# Refining a nanobody against phosphinothricin N-acetyltransferase

The target is a phosphinothricin N-acetyltransferase from Enterobacteriaceae, possibly just one domain of it.

Target sequence: MGKALLRYVIAWAETHGYRQLIAIVGDSNNEGSLKVHQQVGFTEIGALKDIGFKHGRWLDTVLLQRNLGEGNSTIPSDSGLVL

Starting nanobody (VHH): QVQLVESGGGLVQPGGSLRLSCAASGSIGSLDLMGWYRQAPGEQRESVASMFSNGATVYADSVKGRFTISRDNAKNTVALQMNSLKPEDTAVYYCHALLVGPDGDRNYWGQGTQVTVSS

A model of the two together, with the target as the first chain:
């Protein structure tokens, strides 16, 4: 996923009131994709081991997470359904 | 570090037009989102129009077809063309910008410009 598209998705999600964003990278060896996610504020939170198989090898799926907006610093019950 | 400066507010008759402009200054690259919010006395601040750096737009239902947002990404400027103005559009209009970063999002707000629609 390109950096520009990822920045757009993040900005879009924030304007729609989402507080968390989860990203999935299906190949743990894809260092470029993992770096791009980290550059825009994602943190790796885990991996699903050996759940993919391509090109003669098993692949892990990496999970990453990022806060949006206020994240967990406020409770959502007072924000309403704005979007 | 980033400063947003609005201009173009004022008094206008119902049915008239007004154009708001906003420029971002500071040592940053392209902003991911620029747009406009408004707040009338006794009301909550509401989103009016926003434009992403890729050109996608979002408008409040109450302004669709009457307001048009435009943006110059190279200059980090945004404008709001407001046509067919109604008394209900009377509010302070705030420029807003968002920058996505590795340490979280940065939200920037202007000081606001008054728009008054009255005969």
């Amino acid at each position: 996923m390109g950096k520009a598209l990822l920045r757009y998705v993040i900005a879009w999600a924030e304007t729609h009131g989402y507080r968390q964003l989860i990203a999935i990278v299906g190949d743990s060896n894809n260092e470029g994709s993992l770096k791009v996610h980290q550059q825009v504020g994602f943190t790796e939170i885990g991996a699903l081991k050996d759940i993919g198989f391509k090109h003669g090898r098993w692949l892990d799926t990496v999970l990453l997470q990022r806060n949006l907006g206020e994240g967990n610093s406020t409770i959502p019950s007072d924000s309403g359904l704005v979007l | 570090q980033v400063q947003l400066v609005e201009s173009g507010g004022g008094l206008v008759q119902p049915g008239g037009s007004l154009r708001l402009s906003c420029a971002a200054s500071g040592s940053i690259g392209s902003l991911d989102l620029m747009g406009w919010y408004r707040q009338a006395p006794g009301e909550q601040r509401e989103s009016v129009a926003s434009m992403f750096s890729n050109g996608a737009t979002v408008y409040a239902d109450s302004v669709k077809g009457r307001f048009t947002i435009s943006r110059d990404n190279a200059k980090n400027t945004v404008a709001l063309q407001m046509n067919s103005l109604k008394p209900e559009d009377t509010a302070v209009y705030y420029c807003h910008a968002l920058l996505v970063g590795p340490d979280g999002d940065r939200n920037y707000w202007g000081q606001g410009t008054q728009v008054t629609v009255s005969s």

Numbering runs sequentially along each chain, not by an antibody scheme. The target site comprises a helical face (R7, Y8, I10, A11, W12, E14, T15, H16), a helix end and loop (Q38 to G41), strand residue R66 and loop residue L68. All structures and binding effects here are computed rather than measured, and may be mistaken.

Mutations are always in the binder. Each variant is built on and compared with the working design, the best so far, and its mutations are dropped unless stated otherwise.

## N54Y and A56W

Both original residues lie in CDR2, against target Y8. Checked in silico, the pair looks like a downgrade. The variant has no reliable pose, so crowding of Y8 by two large rings is only a guess.

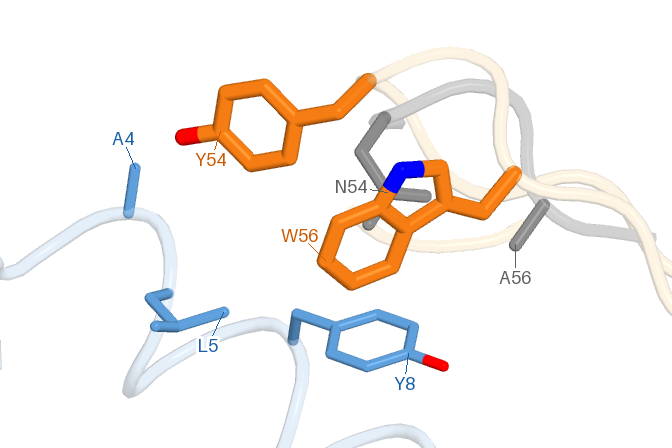
N54Y and A56W near target A4, L5 and Y8, with old side chains gray, new ones orange and target residues blue. In every panel, a dashed line is a polar contact in that particular model; the description keeps to bonds found in a majority of the models.

## L98I and P102T

In CDR3, L98 rests on target A11 and E14, while P102 grazes target Q38 to G41. With both mutations installed, the binder is predicted to be inferior. Its placement is uncertain. Isoleucine branches closer to the backbone than leucine and may fit the helix less well, but either mutation could be responsible.

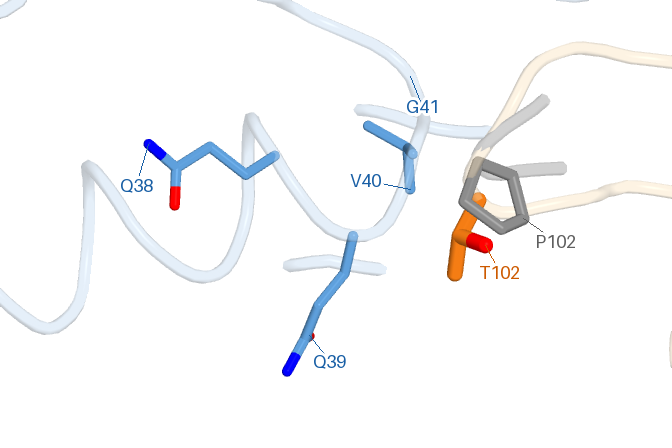
P102T laid onto the earlier design's pose, beside target Q38 to G41.

## N54M and D105E

N54 touches target Y8. In CDR3, D105 forms a salt bridge with target R66 but also lies against negatively charged target E14. The bottom line is poorer predicted binding. No dependable pose emerges, though glutamate would presumably preserve the repulsion with E14.

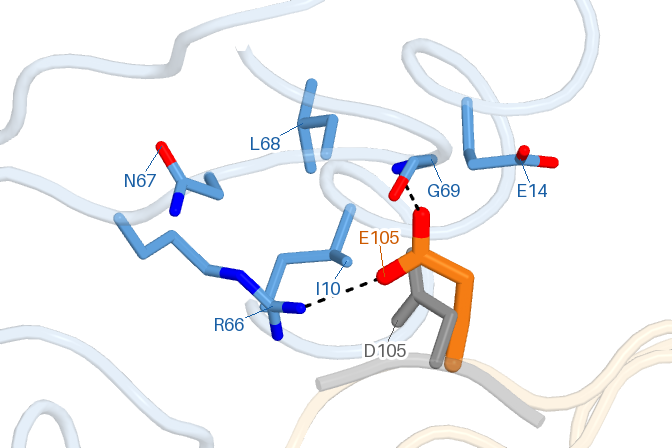
D105E with target residues including I10, E14 and R66.

## P102A and D105N

P102 skims target Q38 to G41, and D105 sits by target E14 and R66. With these mutations in place, predicted binding is far stronger, and the variant becomes the working design.

N105 hydrogen-bonds to both E14 and R66 while still resting on E14. A102 remains peripheral, and binder V100 gains packing against target R7. A neutral amide can donate and accept hydrogen bonds, so it plausibly serves both charged neighbors without repulsion, although its effect cannot be separated from that of P102A.

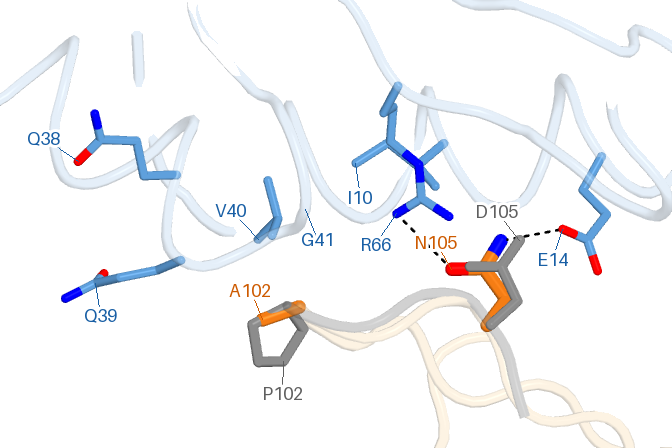
D105N and P102A with target I10, E14, Q38 to G41 and R66.

## D32R, F52Y and G101L

D32 in CDR1 forms a salt bridge with target R7. F52 in CDR2 nestles against target Y8, A11 and W12, and G101 in CDR3 brushes target Q39 to G41 and R66. Incorporating all three mutations is expected to reduce affinity sharply. The binding mode is unresolved. Placing a positive charge opposite R7 is one likely cost.

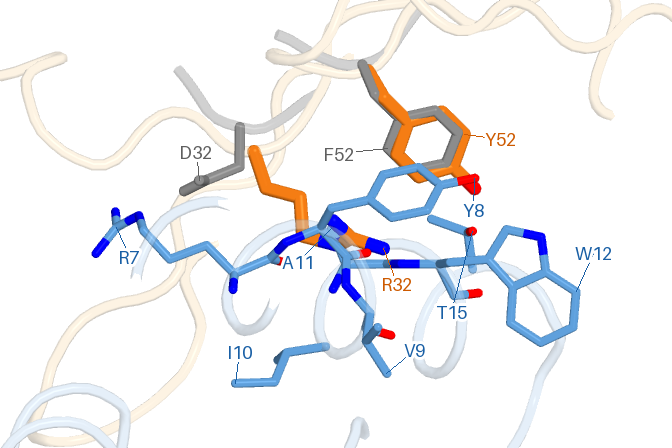
F52Y and D32R laid onto the earlier design's pose, near target R7, Y8, A11 and W12.

## D32A and N54R

D32 pairs with target R7, and N54 leans on target Y8. In silico, this looks like a large downgrade. There is no trustworthy pose to inspect, but alanine cannot keep the salt bridge, and the new arginine may repel R7.

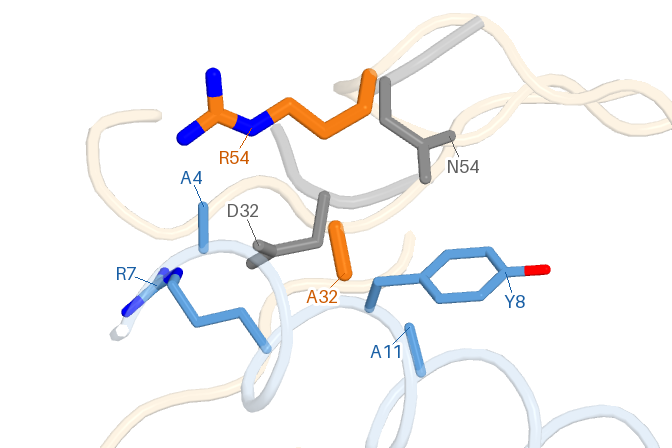
N54R and D32A laid onto the earlier design's pose, with target A4, R7, Y8 and A11.

## I28T, G101R and A102R

I28 in CDR1 has no steady target contact, while G101 and A102 lightly touch the region around target V40. With these mutations installed, the binder is predicted to be far inferior. It cannot be placed confidently, leaving no contacts to show which mutation matters.

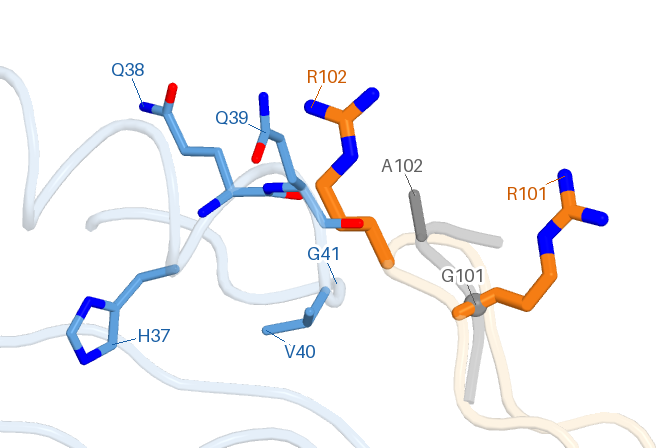
A102R and G101R laid onto the earlier design's pose, beside target H37 to G41.

## G101P

G101 makes only glancing contact with target Q39 to G41 and R66. The verdict on proline is much poorer predicted binding. No convincing pose results. Proline restricts the backbone and removes its amide hydrogen, either of which could disrupt this part of CDR3.

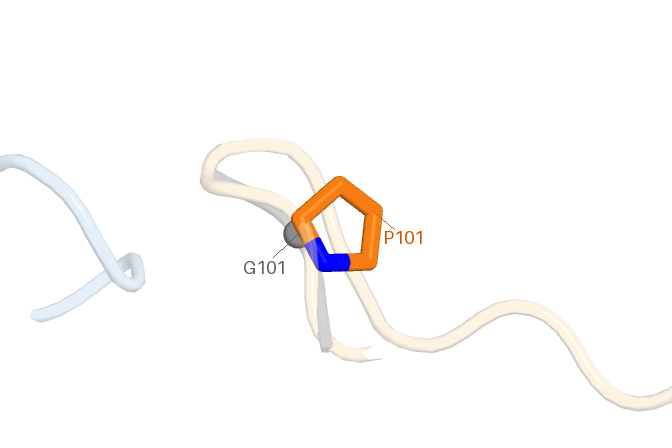
G101P, with no target residue close enough to be drawn.

## L33I, F52L and G101M

L33 in CDR1 touches target T15, F52 covers target Y8, A11 and W12, and G101 is marginal. With these mutations in place, modelled binding is weaker than for the working design.

I33 adds target A11, M101 makes a backbone hydrogen bond to target R66, and binder A102 settles against target V40. However, L52 retains only Y8, and binder D32, A56 and V100 lose packing on target R7, Y8 and V40, respectively. The losses apparently outweigh the gains.

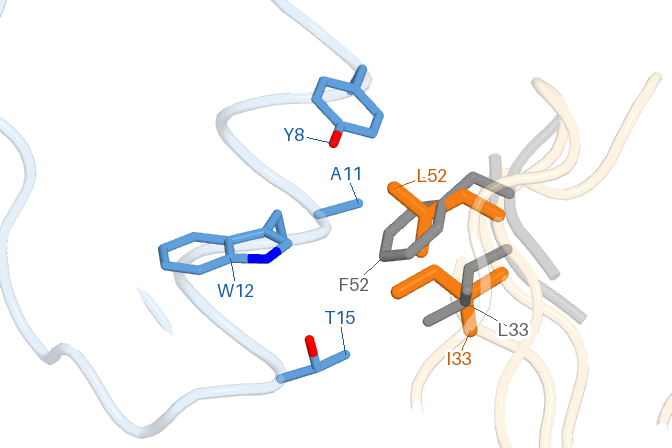
F52L and L33I with target Y8, A11, W12 and T15.

## G101R

G101, which grazes target Q39 to G41 and R66, now becomes arginine alone. Incorporating G101R is predicted to boost affinity, and it joins the working design.

R101 forms a backbone hydrogen bond to target R66, while binder V100 loses its packing on target V40. Methionine makes that bond too, so the benefit may reflect loop shape more than charge. The earlier loss with I28T, G101R and A102R probably stems from the other two mutations or the combination.

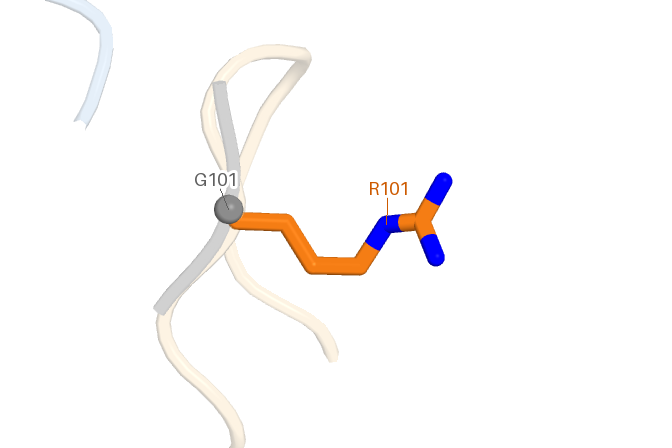
G101R, with no target residue near enough to appear.

## N105T

N105 lies against target E14 and hydrogen-bonds to it and to target R66. Checked computationally, threonine looks like a downgrade. T105 keeps those contacts, but binder N107 loses its hydrogen bond to E14, and binder V100 stops packing against target R7 and A11. The branched side chain may shift the surrounding loop.

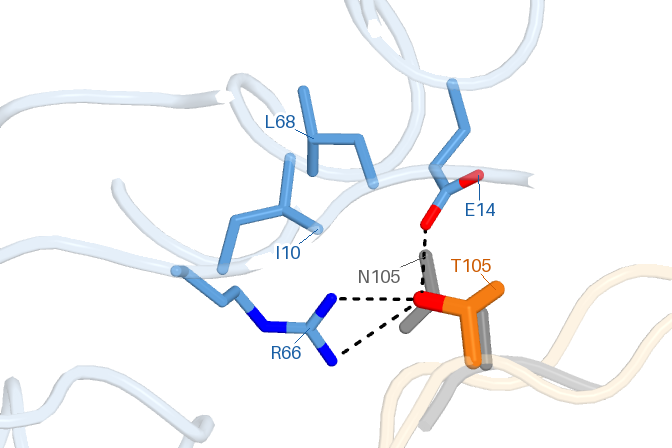
N105T with target I10, E14, R66 and L68.

## N54D and L98V

N54 meets target Y8, and L98 meets target A11 and E14. With both mutations installed, the binder is expected to prove far inferior. Its pose is undetermined. Valine may be too short to reach the helix, or aspartate may be costly to shield from water beside Y8.

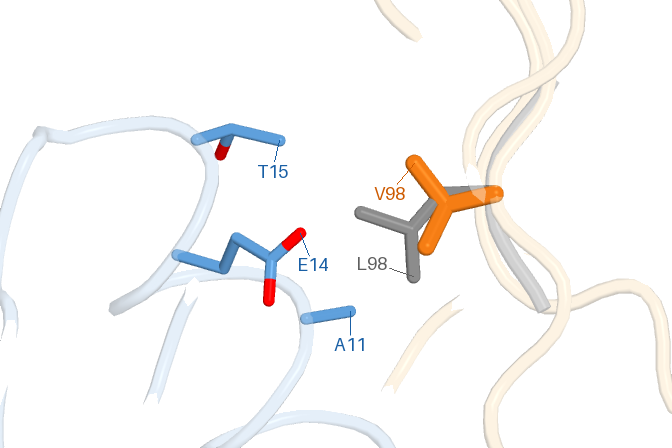
L98V laid onto the earlier design's pose, with target A11, E14 and T15.

## S53A

S53 in CDR2 makes no consistent contact with the target. The bottom line is essentially unchanged predicted binding, so serine stays. A53 makes no steady contact either, suggesting that the hydroxyl contributes little.

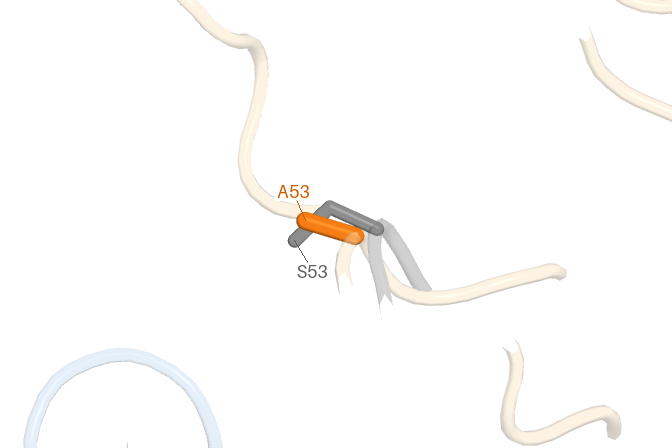
S53A, with no target residue within drawing range.

## L31I, F52L and G104S

L31 in CDR1 lacks steady target contact, F52 spans target Y8, A11 and W12, and G104 in CDR3 just reaches target R66. With these mutations in place, computed binding is far weaker. I31 and S104 behave like their predecessors, whereas L52 again keeps only Y8, making the missing ring the leading suspect.

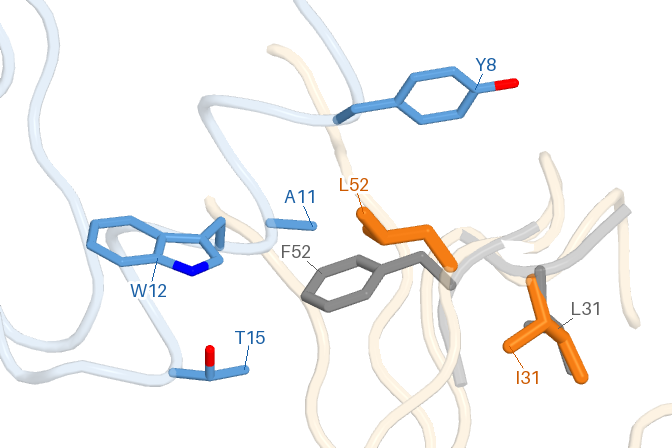
F52L and L31I with target Y8, A11, W12 and T15.

## N105K

N105 bridges target E14 and R66 with hydrogen bonds. Incorporating lysine is predicted to reduce affinity greatly. No reliable complex emerges. Although lysine could pair with E14, it may be too long for this spot and be repelled by R66.

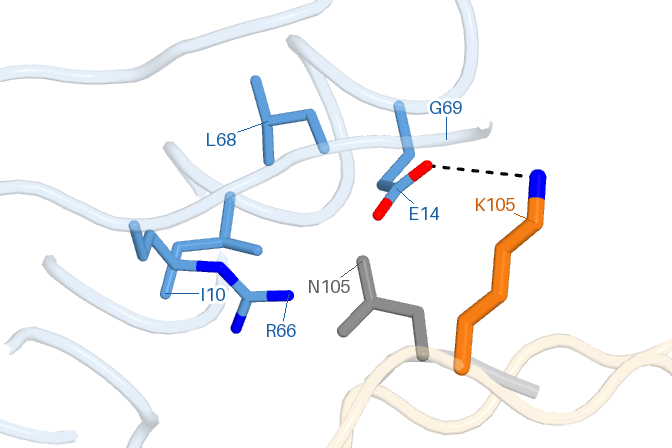
N105K with target I10, E14, R66, L68 and G69.

## F52I

The F52 ring lies across target Y8, A11 and W12. In silico, isoleucine looks like a major downgrade. I52 holds only Y8, and binder N54 loses its contact with Y8, although binder L33 picks up A11. This single mutation supports what the leucine variants suggest: a smaller aliphatic side chain cannot cover this aromatic patch.

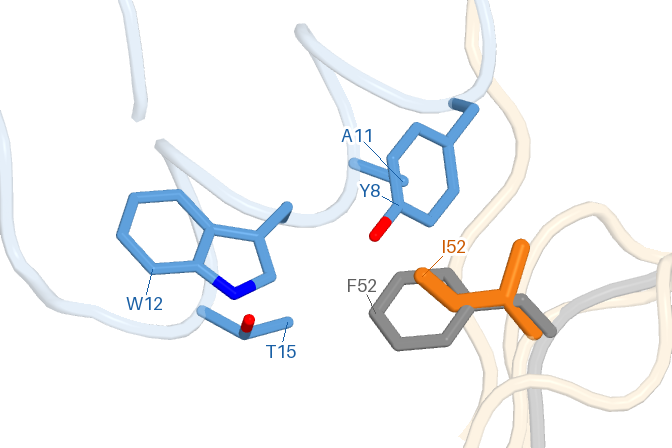
F52I with target Y8, A11, W12 and T15.

## N54F, A102S and N107H

N54 touches target Y8, A102 skims target Q38 to G41, and N107 in CDR3 hydrogen-bonds to target E14. With all three replaced, the binder is predicted to be inferior.

F54 contacts target A4 instead of Y8, S102 stays peripheral, and H107 keeps the bond to E14 while also packing against it. Leaving Y8 may be the cost, but the contacts do not settle it.

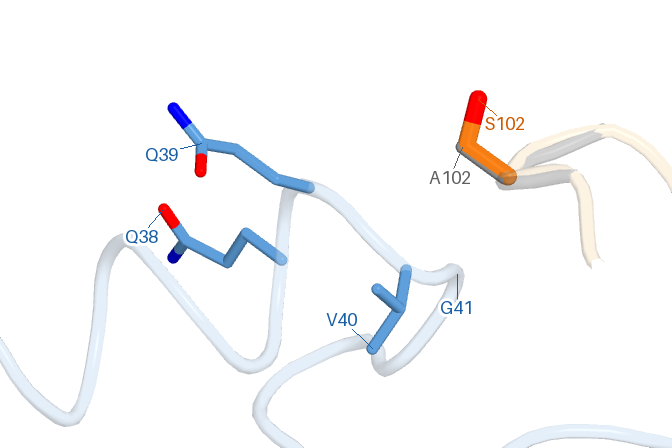
A102S beside target Q38 to G41.

## S30I, V58E and L99D

S30 in CDR1 and V58 in CDR2 have no steady target contact, while L99 in CDR3 brushes target R7. The upshot is improved predicted binding, and all three mutations enter the working design.

E58 hydrogen-bonds to target W12 and H16, whose ring NH groups can donate to a carboxylate. D99 forms a salt bridge with R7, and I30 remains unengaged. The two acids plausibly explain the gain, though neither is tested alone.

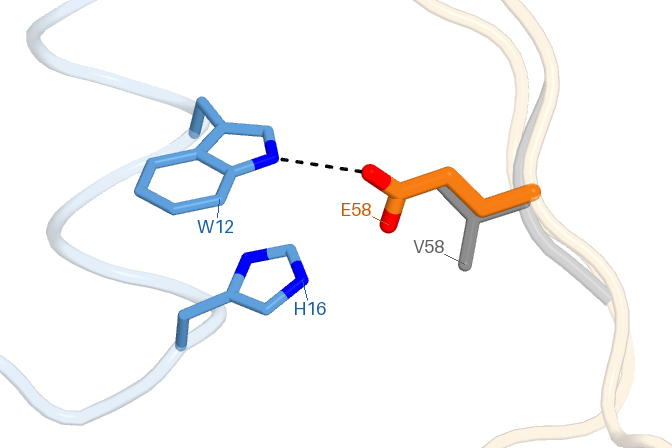
V58E with target W12 and H16.

## The resulting design

The best design carries S30I, V58E, L99D, G101R, P102A and D105N. It is predicted to bind far better than the starting nanobody, with moderate confidence in the modelled interface.

Final sequence: QVQLVESGGGLVQPGGSLRLSCAASGSIGILDLMGWYRQAPGEQRESVASMFSNGATEYADSVKGRFTISRDNAKNTVALQMNSLKPEDTAVYYCHALDVRADGNRNYWGQGTQVTVSS

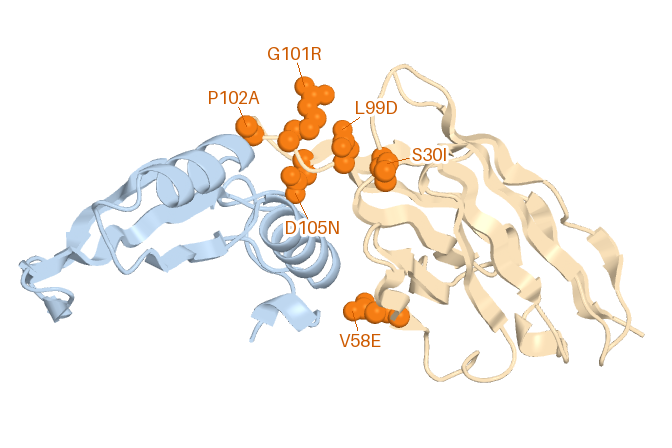
The whole final complex, with the target pale blue, the binder pale orange and side chains that differ from the start as orange spheres.

## What this target wants from a binder

The predictions favor phenylalanine at binder position 52, covering target Y8, A11 and W12, with binder L33, L98 and V100 adding hydrophobic packing along the same helix. At binder position 105 they favor asparagine, a neutral partner for both target E14 and R66, with binder N107 also bonding to E14. Arginine at binder position 101 is preferred to glycine and brings a backbone hydrogen bond to R66.

Evidence from combined mutations points to acids at binder positions 32 and 99 facing target R7, and at 58 facing target W12 and H16. It also supports keeping binder N54 and A56 against target Y8, although neither is changed alone.

The clearest things to avoid in the binder are isoleucine (and probably leucine) at 52, proline at 101, and lysine or threonine at 105. Less certainly, the predictions discourage removing the acid at 32, having one at 105, or putting isoleucine or valine at 98.